The target was a polyhydroxyalkanoic acid system family protein from a Xanthomonadales bacterium, possibly a single domain of it.

Target sequence: MSSILIIHQHNCSKNEACQRAEHMLDDIANDYNLKIEHDGDGQIYFSGSGIQGEVEINHEEIHISASLGFLMLAFKPIISDKIKNKLEEIF

Its site was a largely hydrophobic, mostly helical stretch from Gly69 to Ile78, together with Lys82 and Asp31 to Asn33. The binder was an 89-residue minibinder that met the target with four helices.

Starting design: NASERQEEELEEIFAKYGKSDAEFDELLDELAELSGDPEEEERFYESLEKQLEEFLENNKDSPEEIRRGSRRFLRRVRIKLAKVRAASQ

All structures and binding changes here came from computation, not experiment. Each round mutated the reference, the best design so far, and was compared with it.

Round 1 made Phe73Arg in the binder's fourth helix, where the ring had rested against target Leu71. The variant was expected to be a much weaker binder, and no reliable complex emerged. A charged side chain probably suited this hydrophobic contact poorly.

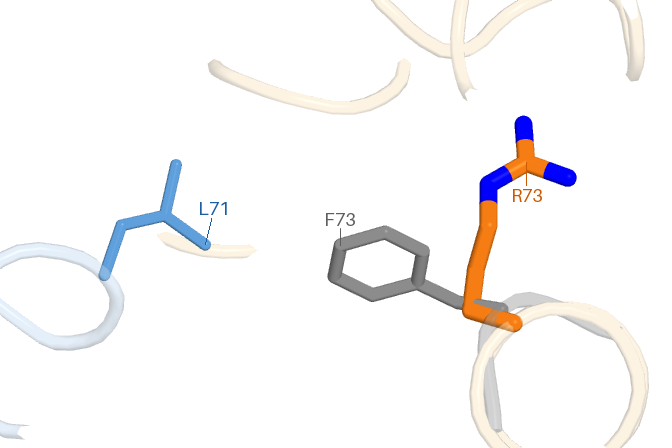
Phe73Arg overlaid on the reference pose near Leu71, with the old side chain gray, the new one orange and target residues blue. Here and below, any dashes link polar atoms that lie close in one sampled model; the text goes by what most predictions agree on, which may be fewer bonds.

Round 2 combined Phe44Met and Leu48Lys in helix 3. Phe44 had touched target Ala74 and Phe75, and Leu48 had touched Phe70, Leu71 and Ala74. Much weaker binding was expected, with no dependable pose. Burying a lysine seemed the likelier problem, though the mutations were not separated.

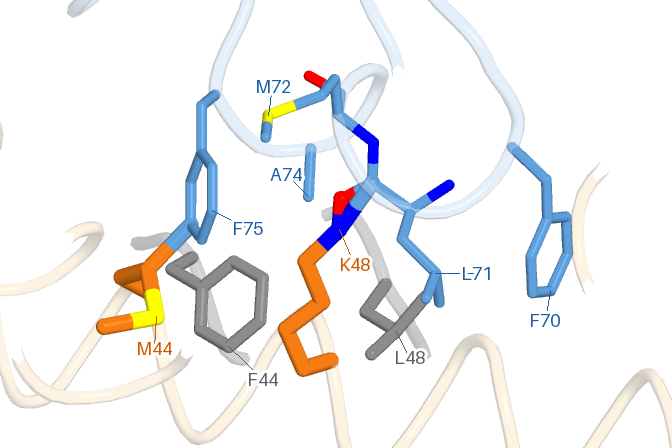
Phe44Met and Leu48Lys with target Phe70, Leu71, Met72, Ala74 and Phe75.

Round 3 tried Glu40His, at a helix 3 residue lying against target Ile78. This design was expected to be a weaker binder. Histidine kept that contact and binder Leu31 gained target Phe75, but binder Leu34 lost Tyr32 and Met72, and binder Gln51 lost its packing against Ala74. Removing a negative charge near target Lys82 may have contributed.

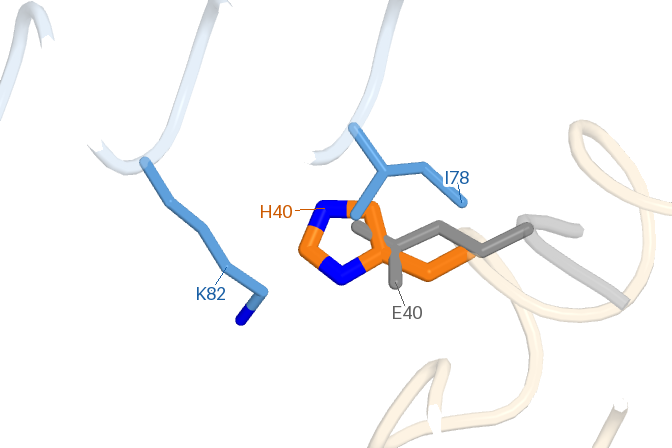
Glu40His with target Ile78 and Lys82.

Round 4 replaced the same Ile78-facing glutamate through Glu40Arg. A much weaker binder was expected, and its placement was uncertain. Repulsion from target Lys82 would explain why a positive residue fared worse than the mostly neutral histidine.

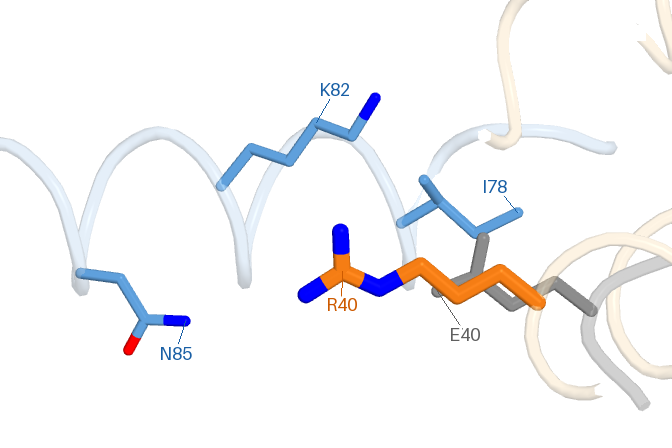
Glu40Arg with target Ile78, Lys82 and Asn85.

Round 5 paired Arg43Gln with Ser47Asn in helix 3. Arg43 had only grazed target Pro77, while Ser47 had sat against Ala74. The pair was expected to make a stronger binder and became the reference. Gln43 reached Ile78, and Asn47 kept the Ala74 contact while adding a hydrogen bond to its backbone. Either change could have helped.

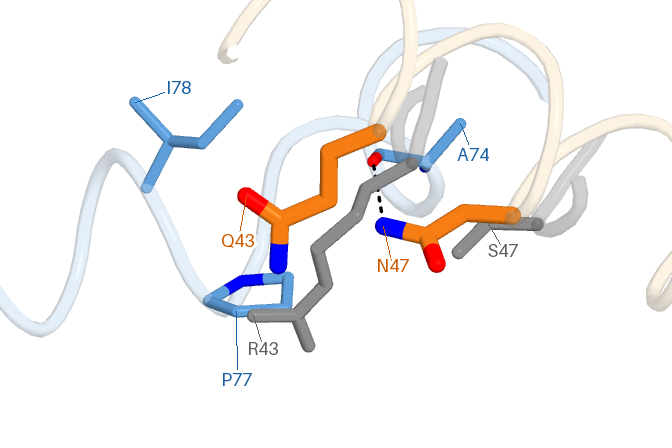
Arg43Gln and Ser47Asn with target Ala74, Pro77 and Ile78.

Round 6 introduced Leu10Ser in helix 1 and Leu52Ala in helix 3, both at leucines contacting target Phe70. The result was expected to bind much more weakly and could not be placed reliably. Shrinking both probably stripped too much hydrophobic surface from around the ring.

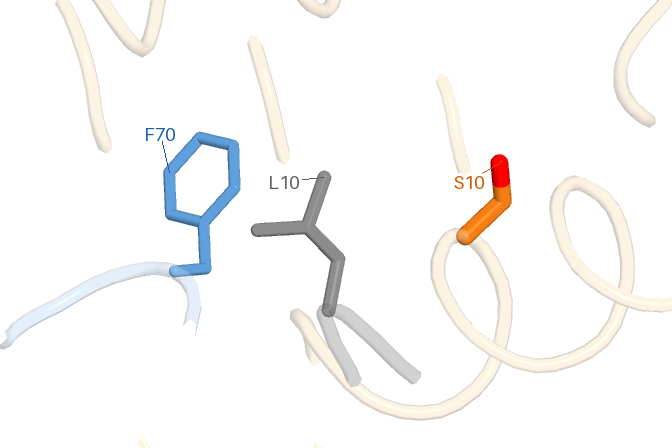
Leu10Ser overlaid on the reference pose near target Phe70.

Round 7 tested Leu27Phe in helix 2, where leucine had met target Leu71. It was expected to be a far weaker binder, with no trustworthy pose. Since phenylalanine is also hydrophobic, its bulk or shape was the likely difficulty.

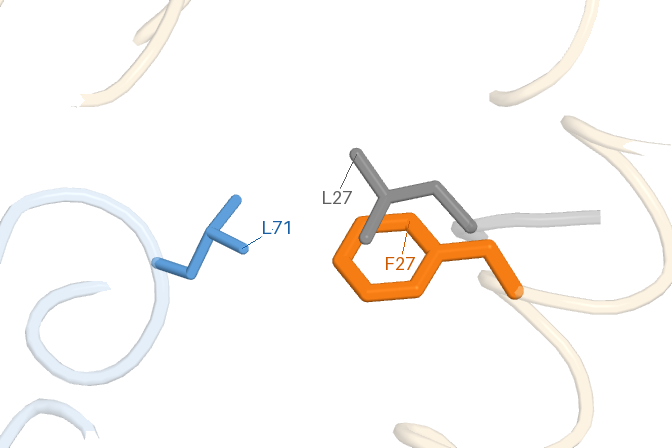
Leu27Phe with target Leu71.

Round 8 made Gln43Arg and Glu54Ala in helix 3. Gln43 had touched target Ile78, and Glu54 had no lasting target contact. Expected binding was about the same, so the reference stayed. Arg43 also touched Ile78, and Ala54 made no steady contact. This suggested that Asn47 mattered more in round 5, although Glu54Ala clouded the comparison.

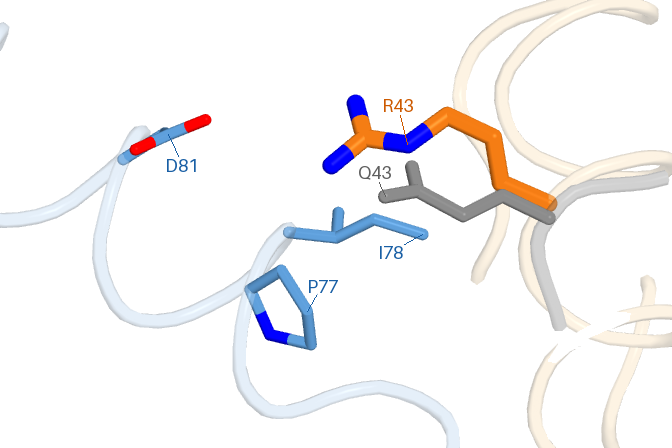
Gln43Arg with target Pro77, Ile78 and Asp81.

Round 9 changed the same neighbor of target Ile78 alone, with Gln43Val. The variant was expected to be a comparable binder and was not kept. Valine maintained the contact, so this position appeared to accept quite different side chains.

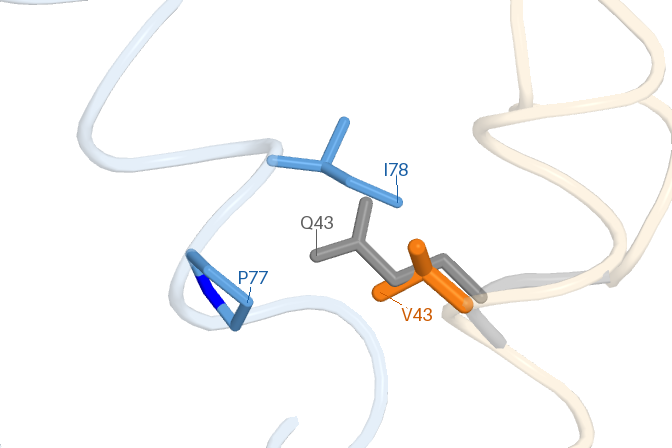
Gln43Val with target Pro77 and Ile78.

Round 10 combined Glu9Arg in helix 1 with Asn47His. Glu9 had touched target Gly69 and Phe70 and hydrogen-bonded to the Phe70 backbone, while Asn47 had bonded to the Ala74 backbone. The expectation was a much weaker binder, and no convincing complex formed. Either replacement might have disrupted a backbone hydrogen bond.

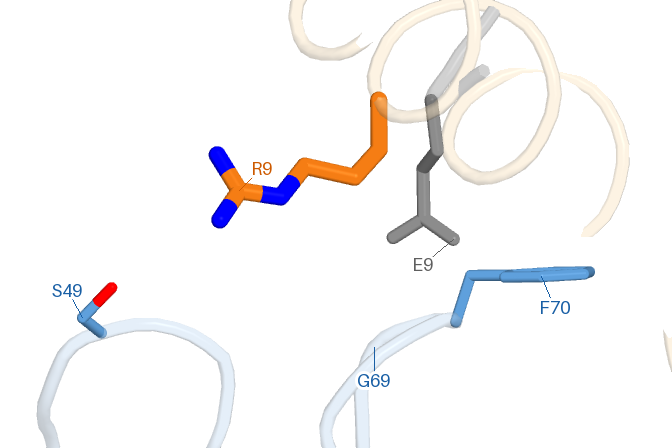
Glu9Arg overlaid on the reference pose near target Ser49, Gly69 and Phe70.

Round 11 shortened a helix 3 residue with Gln51Asn. The glutamine had touched target Phe70, Leu73 and Ala74 and hydrogen-bonded to the backbones of Phe70 and Ala74. The new design was expected to be a stronger binder and took over as the reference. Asn51 retained only packing against Phe70, and binder Leu48 lost its contact with that ring, so the contacts did not explain the gain.

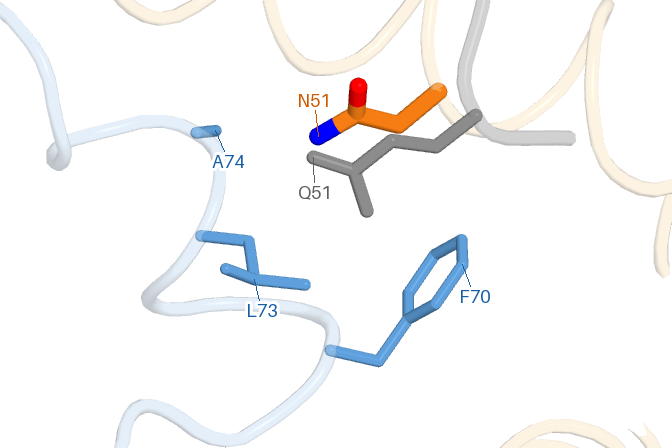
Gln51Asn with target Phe70, Leu73 and Ala74.

Round 12 made Leu10Val and Gly36Lys. Leu10 had lain against target Phe70, whereas Gly36, in a binder loop, had no steady target contact. Stronger binding was expected, and both mutations were carried forward. Val10 still touched Phe70, binder Ile13 now joined it, and Lys36 made no stable contact. Valine may have let the ring settle closer to helix 1, but a loop effect could not be excluded.

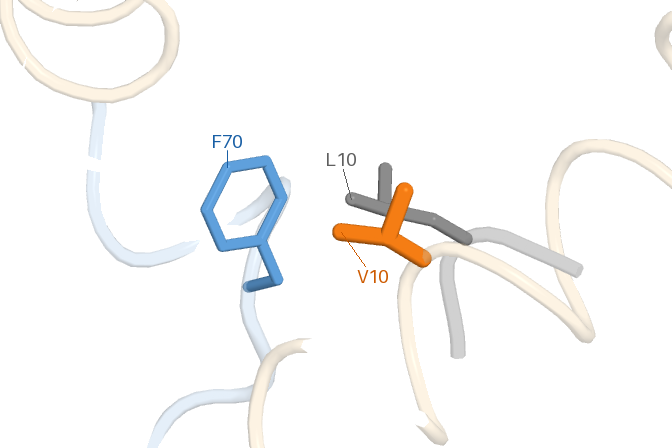
Leu10Val with target Phe70.

Round 13 paired Leu34Asn in helix 2 with Leu48Asp. Leu34 had contacted target Tyr32, Met72 and Phe75, and Leu48 had contacted Ala74. This variant was expected to be a much weaker binder and lacked a credible pose. Polar and charged groups were probably costly to bury there, as the earlier lysine at position 48 had also hinted.

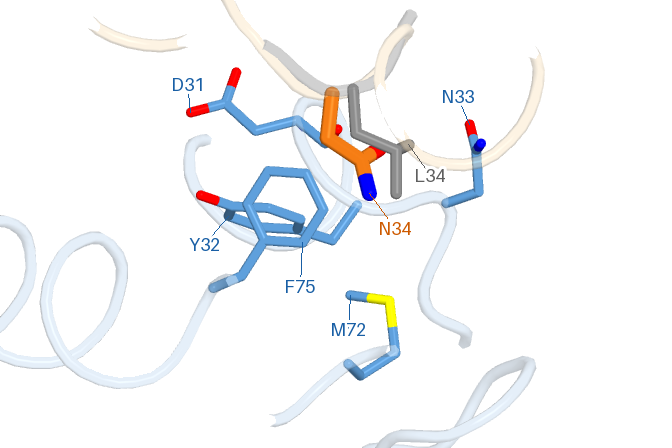
Leu34Asn overlaid on the reference pose near target Asp31, Tyr32, Asn33, Met72 and Phe75.

Round 14 tried Phe44Ile and Leu52Met. Phe44 had met target Ala74 and Phe75, and Leu52 had met Phe70. Little change in binding was expected, and the reference stood. Both replacements kept those contacts and Ile44 added Ile78, but binder Ile13 lost Phe70 and binder Glu40 lost a salt bridge that the reference made with target Lys82. Gains and losses may have cancelled.

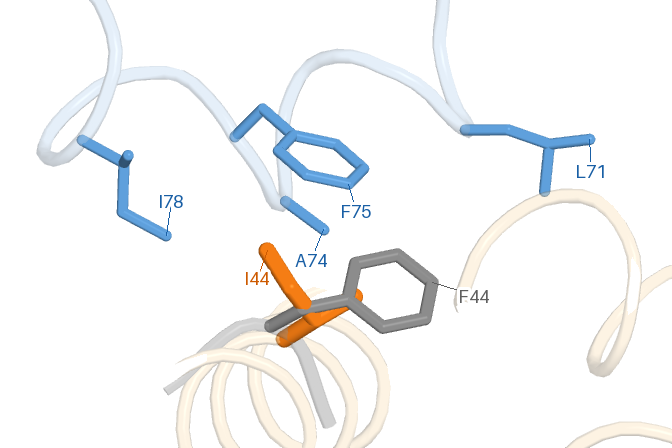
Phe44Ile with target Leu71, Ala74, Phe75 and Ile78.

Round 15 introduced Glu9Gln and Ser35Ala. Glu9 had contacted target Gly69 and Phe70, including the backbone hydrogen bond, while Ser35, in a loop, had brushed Phe75. The design was expected to be about as strong a binder and was set aside. Gln9 lost Gly69 but kept both Phe70 interactions, and Ala35 remained marginal. A negative charge at position 9 therefore seemed dispensable.

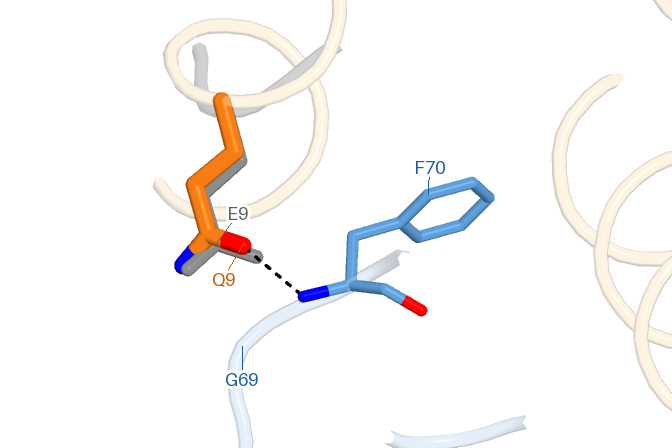
Glu9Gln with target Gly69 and Phe70.

Round 16 made Phe55Tyr in helix 3, where the reference's ring touched target Phe70. Expected binding was essentially unchanged, and the reference remained. Tyrosine preserved the contact, although binder Ile13 and Asn51 lost theirs with Phe70. The added hydroxyl was apparently tolerated without benefit.

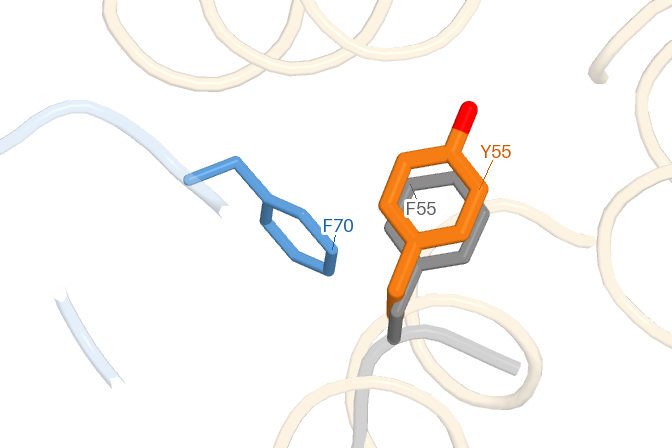
Phe55Tyr with target Phe70.

Round 17 combined Leu27Ala and Asn47Ile. Leu27 had rested on target Leu71, and Asn47 had touched Ala74 and bonded to its backbone. A far weaker binder was expected, with no reliable pose. Alanine probably left a gap beside Leu71, and isoleucine's side chain cannot hydrogen-bond, but their shares of the loss were unknown.

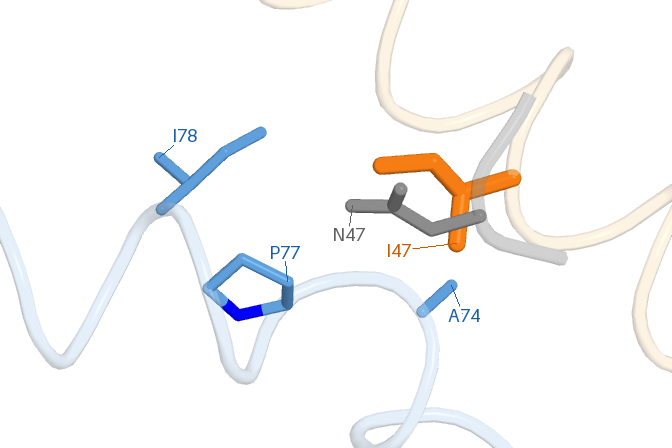
Asn47Ile with target Ala74, Pro77 and Ile78.

The best design overall came from round 12 and carried Leu10Val, Gly36Lys, Arg43Gln, Ser47Asn and Gln51Asn. It was expected to be a much stronger binder than the start, and its interface was predicted with confidence.

Final design: NASERQEEEVEEIFAKYGKSDAEFDELLDELAELSKDPEEEEQFYENLEKNLEEFLENNKDSPEEIRRGSRRFLRRVRIKLAKVRAASQ

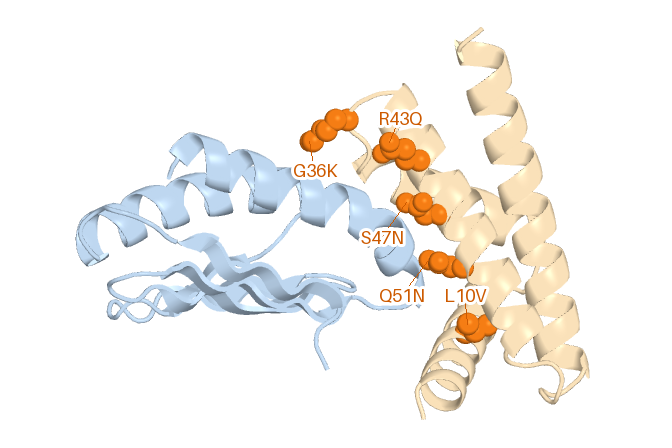
The final complex, with the target pale blue, the binder pale orange and side chains differing from the start as orange spheres.

The predictions favored a closely fitted hydrophobic surface around target Phe70, Leu71, Ala74 and Phe75. Binder Val10, Ile13, Leu52 and Phe55 lined Phe70, while Ile13, Leu27, Leu31 and Phe73 surrounded Leu71. Binder Leu34, Phe44 and Leu48 covered Ala74, Phe75 and neighboring residues. Conservative swaps were tolerated at positions 44, 52 and 55, whereas position 27 did best as leucine.

Among the binder's polar residues, the predictions favored glutamate or glutamine at 9 and asparagine at 47 for hydrogen bonds to the target backbone, glutamate at 40 facing Lys82, and asparagine over glutamine at 51. Position 43 was permissive. They disfavored arginine at 73, histidine or arginine at 40, and phenylalanine at 27. On the less certain evidence of paired mutations, they also argued against polar or charged residues at 34 and 48, very small residues at 10, 27 and 52, and replacements at 9 or 47 that put the backbone hydrogen bonds at risk.